# Designing a minibinder for methionine sulfoxide reductase

The target is peptide-methionine (S)-S-oxide reductase, an enzyme that repairs oxidized methionine in proteins.

Target sequence: MNESHQRIAFGGSCYWCMEAVFQSLLGVEKVEQGFVASHDEHHAETDFSEAVIVHFDPVHIPLAVLVEIHLHTHHCTAEHSRRERYRSAVYVFDQQQSIDAQRILAERQADFDAPLVTRVLPFAAFRPSEQQYHDYFYRNPQRPFCERWIAPKLRVLLQKFSQQTDQQRLKQAGIDTSGKQRQDTEQR

Its site combines aromatic side chains, including Trp16, Tyr133, Phe145 and Trp149, with charged ones, including Glu50, Arg85, Arg143 and Arg148. A helical binder of 67 residues meets it through helices 1 and 3.

Starting binder: QKSFEEILREFLEELASLFEDFGEEAFFAAANGDDGTLAATSFRFKLFMIFDDFIEEIREYRRRRRQ

Folding the sequences together gives this model.
């Protein structure tokens, strides 16, 4: 365990959706919303894609659980990706995280019937989104976008990851398990 | 179960909310093809999500009417 909390970044869906998912977890201290560039000197400046940086306490929520949650809350298989615009990725801050994330993705492949398109990529740079877009879900969970696109993902947390989920916060935001979750809701 | 009017109303409400949330500047940057702001890129992505959903709802509505 590190002396301090860790960071990891994720891409794969819109940052409002990812922000809400990770803000709803116990052990997550902070979620920064914005865009991550991941790569070598060739095209770093053109490489920004919607992402979140998750600050977490690995004693309370391990990296493996964060990755598993990410995979179950976005379109992580090849046929459902609009990948030319939005990368499915775990962005790592050092070599040990890279080793761990690659192992975790290999282990989680069994959860899915198709090959994961999610890649382990280095974190190179972050641009925060404008302040007016931050805390989008929790500022007003009743917005049409929140109801249509975010709430179904948060119900996945209650259904599959309840021990890691801040269930009281979700209840206060109007999210419960009364509605059924469709296995293919990621497409819609 | 959804009527055509309900599908259209929900779609328009999503669009209006999206425009309000992003504001006029992001909309015009996206409309002008300006790639100088990441906000315009984000707006276009969310717009595609909403349009794709609307199209699928219309397809399902038409399928139900043929039954």
């Amino acid at each position: 365990m590190n002396e301090s909390h860790q960071r990891i970044a994720f891409g794969g869906s819109c940052y409002w959706c990812m922000e809400a998912v990770f803000q709803s977890l116990l052990g997550v201290e902070k979620v920064e919303q914005g865009f991550v560039a991941s790569h070598d000197e060739h095209h770093a400046e053109t490489d920004f894609s919607e992402a979140v940086i998750v600050h977490f306490d690995p004693v309370h929520i391990p990296l493996a659980v964060l990755v598993e949650i990410h995979l179950h809350t976005h379109h992580c298989t090849a046929e459902h990706s609009r990948r030319e615009r939005y990368r499915s990725a775990v962005y790592v801050f050092d070599q040990q995280q890279s080793i761990d994330a690659q192992r975790i993705l290999a282990e989680r492949q069994a959860d899915f019937d198709a090959p994961l398109v999610t890649r382990v990529l280095p974190f190179a740079a972050f641009r925060p989104s404008e302040q007016q877009y931050h805390d989008y879900f929790y500022r007003n969970p009743q917005r049409p976008f929140c109801e249509r696109w975010i709430a179904p993902k948060l119900r996945v947390l209650l259904q599959k990851f309840s021990q890691q989920t801040d269930q009281q916060r979700l209840k206060q935001a109007g999210i419960d398990t009364s509605g059924k979750q469709r296995q293919d809701t990621e497409q819609r | 179960q959804k009527s055509f009017e309900e599908i259209l109303r929900e779609f328009l409400e999503e669009l209006a909310s999206l425009f309000e949330d992003f504001g006029e500047e992001a909309f015009f940057a996206a409309a002008n093809g300006d790639d100088g702001t990441l906000a315009a890129t984000s707006f276009r992505f969310k717009l595609f999500m909403i349009f794709d959903d609307f199209i699928e709802e219309i397809r399902e509505y038409r399928r139900r009417r043929r039954q």

Every structure and outcome here is computed, and none is measured. Each candidate makes replacements in the template, the best design so far, and is compared with it.

## Helix 3 and the aromatic surface

Problem: With binder aspartate 53 to proline, is the binder predicted to attach better?

Solution: No, about as before. In helix 3, Asp53 forms a salt bridge with target Arg148 and rests against target Trp149. Proline keeps only the Trp149 contact, while binder Glu14 pairs with Arg148, perhaps compensating. The template stays.

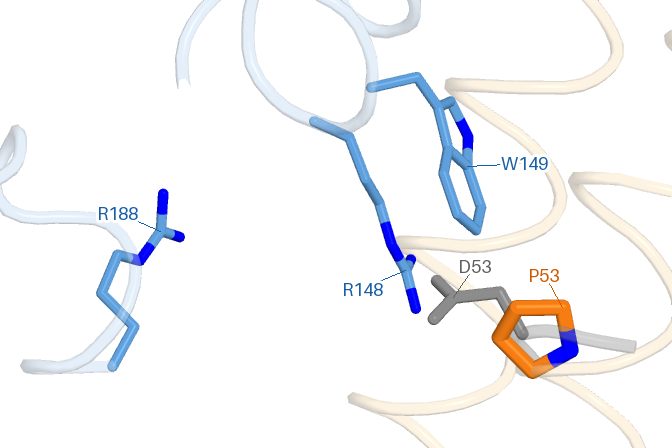
Aspartate 53 to proline, with the old side chain gray, the new one orange, and target Arg148, Trp149 and Arg188 blue. Only one of the repeated predictions is pictured each time, with dashes for its possible hydrogen bonds; the text follows the consensus of the predictions, so the two can differ.

Problem: Would a candidate with phenylalanine 22 to proline and leucine 38 to phenylalanine outcompete the template?

Solution: No, it is predicted to lose badly. Binder Phe22, in helix 1, lies against target Trp16 and Tyr133, and Leu38, in helix 3, against target Phe35, Phe48 and Arg127. The candidate cannot be placed reliably. Proline may disrupt its helix, or phenylalanine may crowd its neighbors, but the effects cannot be separated.

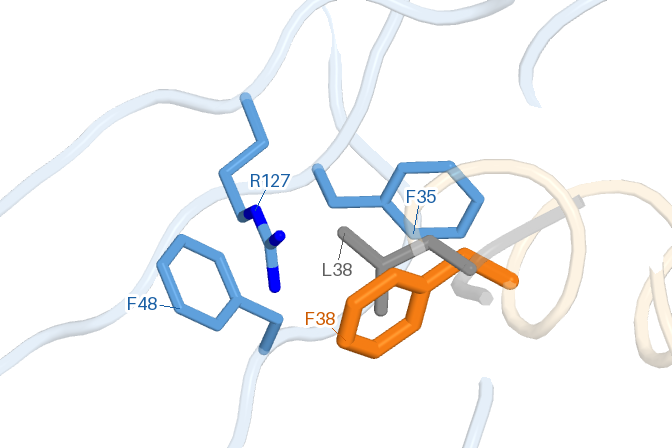
Leucine 38 to phenylalanine, with target Phe35, Phe48 and Arg127.

Problem: Predict the effect of aspartate 53 to tyrosine on complex formation.

Solution: Complex formation is predicted to be favored. Tyr53 trades the salt bridge for a hydrogen bond to target Arg148 and packs against both Arg148 and Trp149. Binder Glu10 and Glu14 now pair with that arginine. Tyrosine plausibly adds aromatic surface while other residues balance the charge. This candidate becomes the template.

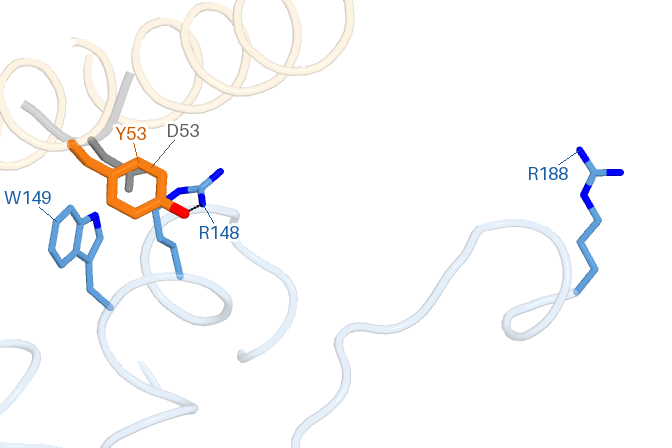
Aspartate 53 to tyrosine, with target Arg148, Trp149 and Arg188.

Problem: Do methionine 49 to tryptophan and isoleucine 50 to leucine enhance binding?

Solution: No, predicted binding falls sharply. In helix 3, binder Met49 nestles against target Cys14, Phe145 and Trp149, whereas Ile50 only grazes Trp149. No dependable arrangement emerges for the candidate. A rigid tryptophan may not fit where flexible methionine does, though leucine could share the blame.

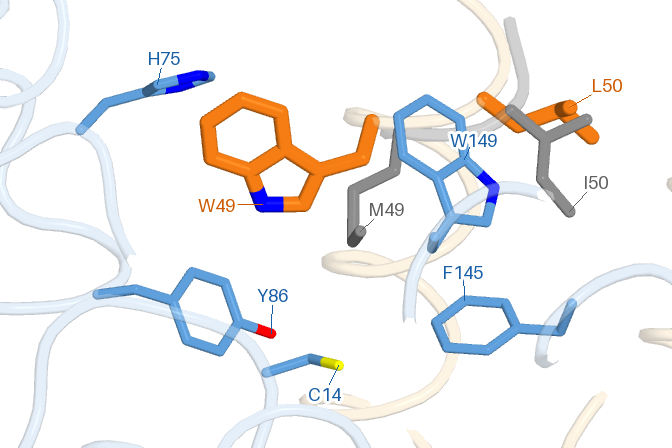
Methionine 49 to tryptophan and isoleucine 50 to leucine, with target Cys14, Tyr86, Phe145 and Trp149.

Problem: After serine 42 to tyrosine and methionine 49 to leucine, does the binder attach better?

Solution: No, it is predicted to attach far less well. Binder Ser42, in helix 3, hydrogen-bonds to target Tyr15 and Glu50, and the candidate's placement is again uncertain. Tyrosine may overfill this polar spot, or branched leucine may fit poorly in methionine's place. Neither is tested alone.

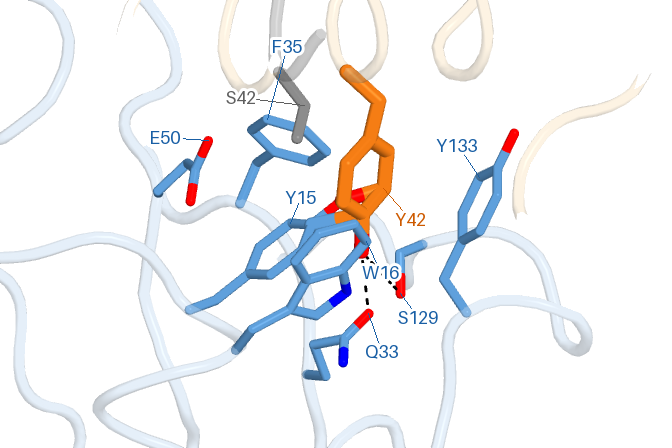
Serine 42 to tyrosine, with target Tyr15, Trp16, Phe35, Glu50 and Tyr133.

## The loop before helix 3 and the polar contacts

Problem: Would threonine 37 to asparagine outcompete the template?

Solution: Yes, the prediction is that it would. Neither side chain at this binder loop position touches the target consistently. Elsewhere, binder Phe45 gains contact with target Glu50, and binder Phe48 with target Arg85. Asparagine may help seat helix 3, but no direct contact explains the gain. Asn37 joins the template.

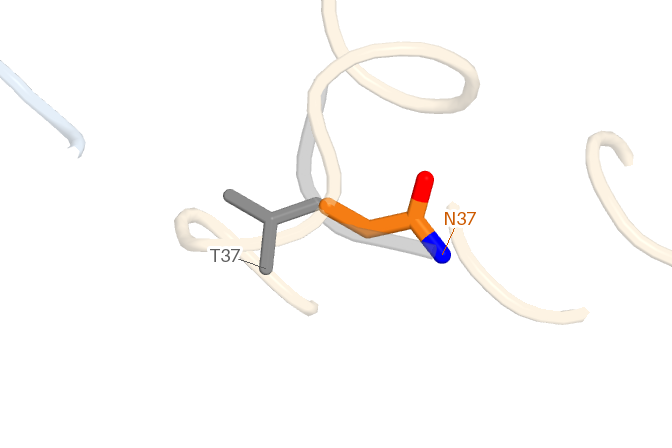
Threonine 37 to asparagine, with no target residue near enough to draw.

Problem: Predict how serine 17 to glutamate affects complex formation.

Solution: Complex formation is predicted to be disfavored. Both side chains, in binder helix 1, touch target Pro144, so the contacts leave the loss unexplained. Possibly a larger, charged group sits less comfortably against proline's nonpolar ring. Ser17 stays.

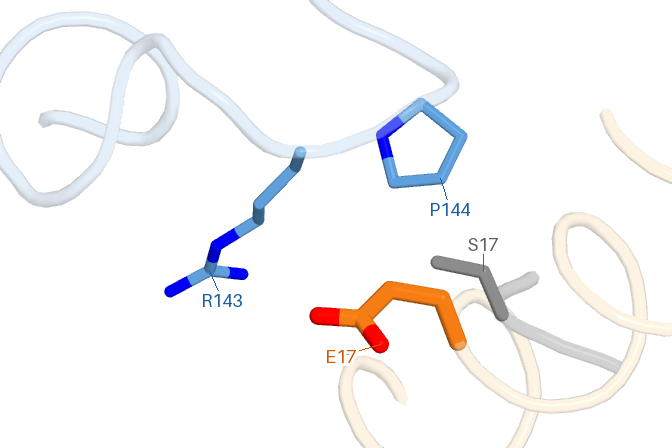
Serine 17 to glutamate, with target Arg143 and Pro144.

Problem: Do threonine 41 to arginine and lysine 46 to arginine enhance binding?

Solution: Yes, they enhance predicted binding. In helix 3, Thr41 has no lasting target contact, while Arg41 forms a salt bridge with target Asp47 and lies against target Arg85 despite their like charges. Binder Asp35 also pairs with Arg85.

Arg46 keeps lysine's salt bridge to target Glu50 and its packing against Cys14, Trp16 and Phe145, but loses Tyr15. Binder Ser42 loses target Tyr15 and Phe35, and binder Phe48 leaves Arg85. The added charge pairing may outweigh these losses, though neither replacement can be credited alone. Both enter the template.

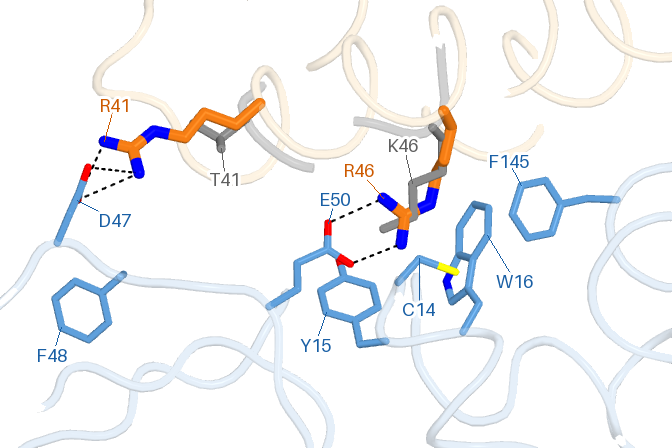
Threonine 41 to arginine and lysine 46 to arginine, with target Cys14, Trp16, Asp47, Glu50 and Phe145.

Problem: Does isoleucine 50 to valine make the binder attach better?

Solution: No, it is predicted to attach about as before. Either side chain only brushes target Trp149, so trimming it probably costs little. Binder Arg41 loses its bridge to target Asp47, and binder Phe54 its contact with target Arg148, without evident penalty. Ile50 stays.

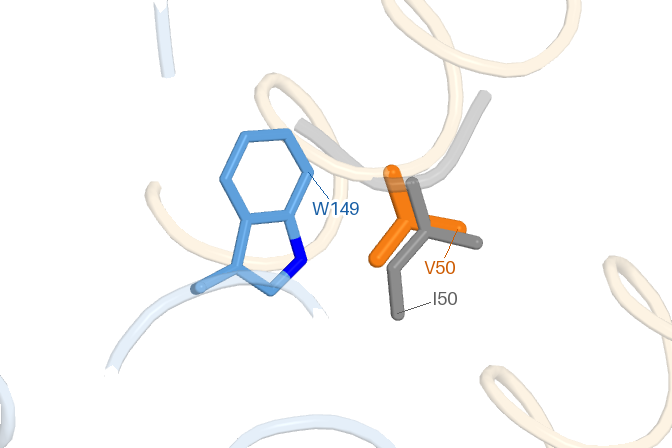
Isoleucine 50 to valine, with target Trp149.

Problem: Would binder phenylalanine 48 to glutamate outcompete the template?

Solution: Probably not, as they look evenly matched in the prediction. Phe48, in helix 3, leans on target Arg82. Glutamate keeps that contact and adds a salt bridge, whose benefit may be offset by stripping water from the charges. The template is unchanged.

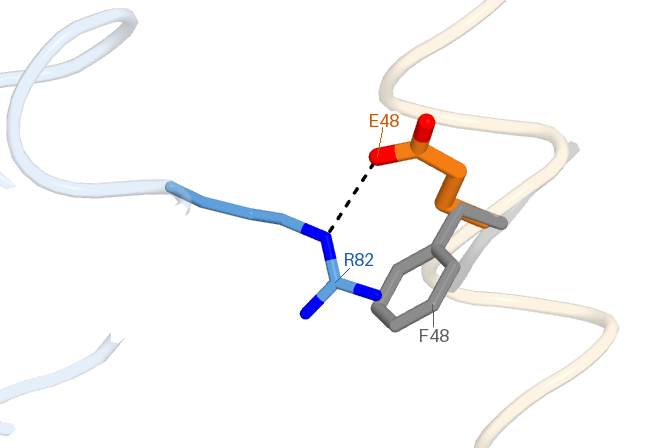
Phenylalanine 48 to glutamate, with target Arg82.

## Around the target's arginines

Problem: Predict the effect of aspartate 21 to glycine with isoleucine 50 to valine on complex formation.

Solution: Complex formation is predicted to be disfavored. Binder Asp21, in helix 1, packs against and hydrogen-bonds to target Tyr136 and pairs with target Arg143. Glycine loses all this and merely skims target Tyr133. The bridge from binder Asp35 to target Arg85 also goes. Val50 still grazes Trp149 and is neutral alone, so glycine is the likely cause.

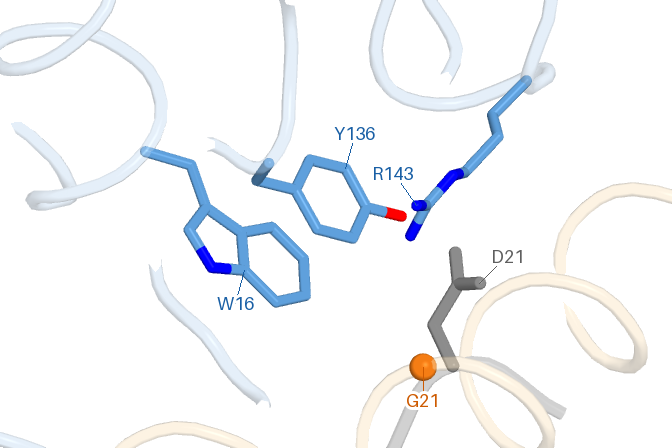
Aspartate 21 to glycine, with target Trp16, Tyr136 and Arg143.

Problem: Do glutamate 10 to aspartate and phenylalanine 45 to isoleucine enhance binding?

Solution: No, predicted binding is essentially unaltered. The shorter Asp10, in helix 1, loses the salt bridge and scarcely reaches target Arg148. Ile45, in helix 3, keeps phenylalanine's contact with target Tyr86 and adds Arg85. Binder Phe48 and Met49 gain contacts with Arg85 and Tyr86, respectively, while Arg85 parts from both binder Asp35 and the like-charged Arg41. Gains and losses may cancel, and the template stays.

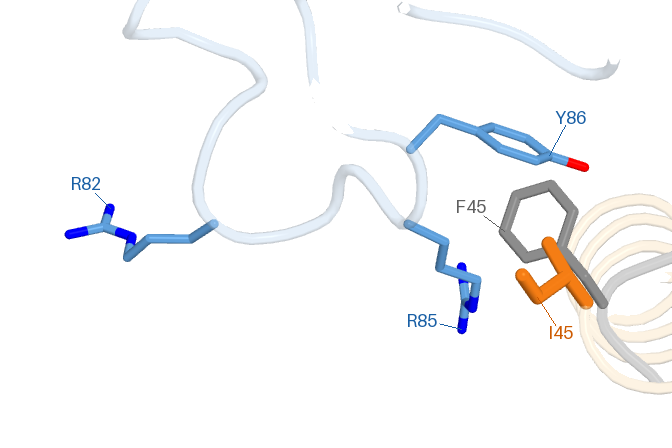
Phenylalanine 45 to isoleucine, with target Arg82, Arg85 and Tyr86.

Problem: With arginine 41 to tryptophan and tyrosine 53 to tryptophan, does the binder attach better?

Solution: No, it is predicted to attach less well. Trp41 still touches target Arg85 but cannot form the salt bridge to Asp47. Trp53 still covers target Arg148 and Trp149 but lacks tyrosine's hydrogen bond. Binder Leu38 gains target Phe48, while binder Asp35 and Phe54 lose their arginine partners. Bulk seemingly does not make up for polar contacts, though either replacement could be responsible.

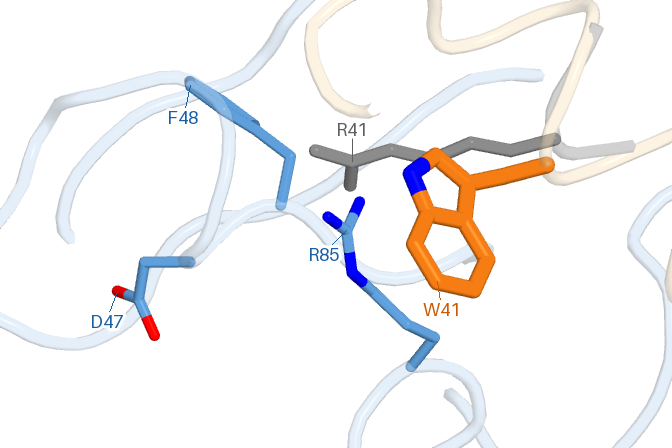
Arginine 41 to tryptophan, with target Asp47, Phe48 and Arg85.

Problem: Would glutamate 14 to leucine outcompete the template?

Solution: Probably not, since the prediction has them level. In binder helix 1, Glu14 touches target Pro144 and pairs with Arg148, whereas leucine touches Pro144 and Trp149. Binder Ile50 settles against Trp149, Glu10 and the like-charged Lys2 leave Arg148, and Leu18 leaves target Trp16. Nonpolar packing appears to substitute for charge pairing. Glu14 stays.

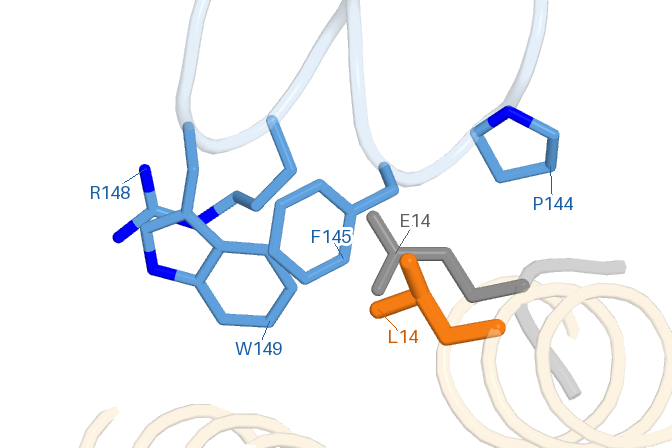
Glutamate 14 to leucine, with target Pro144, Phe145, Arg148 and Trp149.

Problem: Predict how phenylalanine 45 to arginine affects complex formation.

Solution: It is predicted to leave complex formation about unchanged. Arg45 lies against target Tyr86 as phenylalanine does. Binder Arg46 and Met49 gain contacts with Tyr86, and target Arg85 exchanges binder Asp35 and Arg41 for binder Phe48. An aromatic ring seems unnecessary here. The template stays.

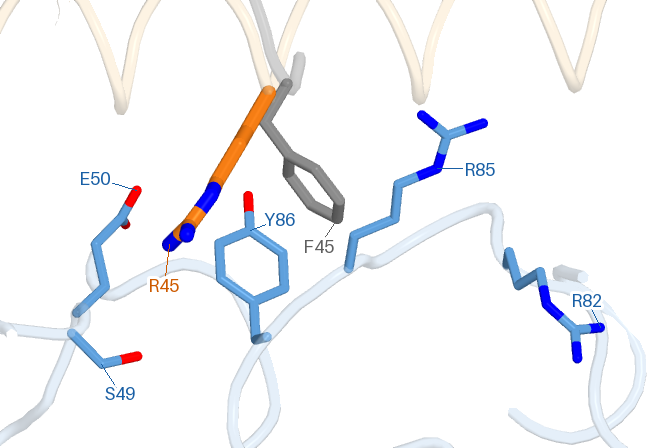
Phenylalanine 45 to arginine, with target Arg82, Arg85 and Tyr86.

## The whole interface

The best design carries threonine 37 to asparagine, threonine 41 to arginine, lysine 46 to arginine and aspartate 53 to tyrosine. It is predicted to bind far better than the starting design, with a confidently modelled interface.

Final binder: QKSFEEILREFLEELASLFEDFGEEAFFAAANGDDGNLAARSFRFRLFMIFDYFIEEIREYRRRRRQ

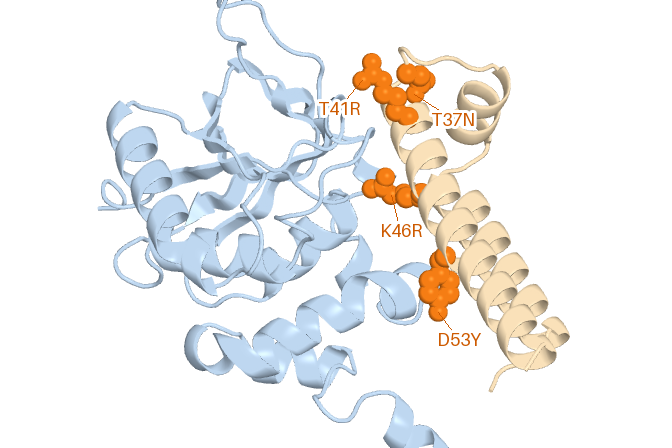
The final complex, with the target pale blue, the binder pale orange, and side chains that differ from the start as orange spheres.

The predictions favor binder Tyr53 against target Arg148 and Trp149, an acid at binder position 21 facing target Tyr136 and Arg143, small Ser17 beside target Pro144, and Asn37 in the binder's loop. They also favor Arg41 and Arg46 together, reaching target Asp47 and Glu50.

Binder Phe22, Leu38 and Met49 supply nonpolar packing against the target's aromatic residues, and Ser42 supplies a small polar group beside target Glu50. Paired replacements involving these fare far worse, so the predictions favor keeping them, although their individual importance is unresolved. Binder positions 10, 14, 45, 48 and 50 tolerate the alternatives tried.

The predictions argue against glutamate at binder position 17, glycine at 21, and tryptophan at 41 and 53 together. More tentatively, they discourage proline at 22 and large rings at 38, 42 and 49.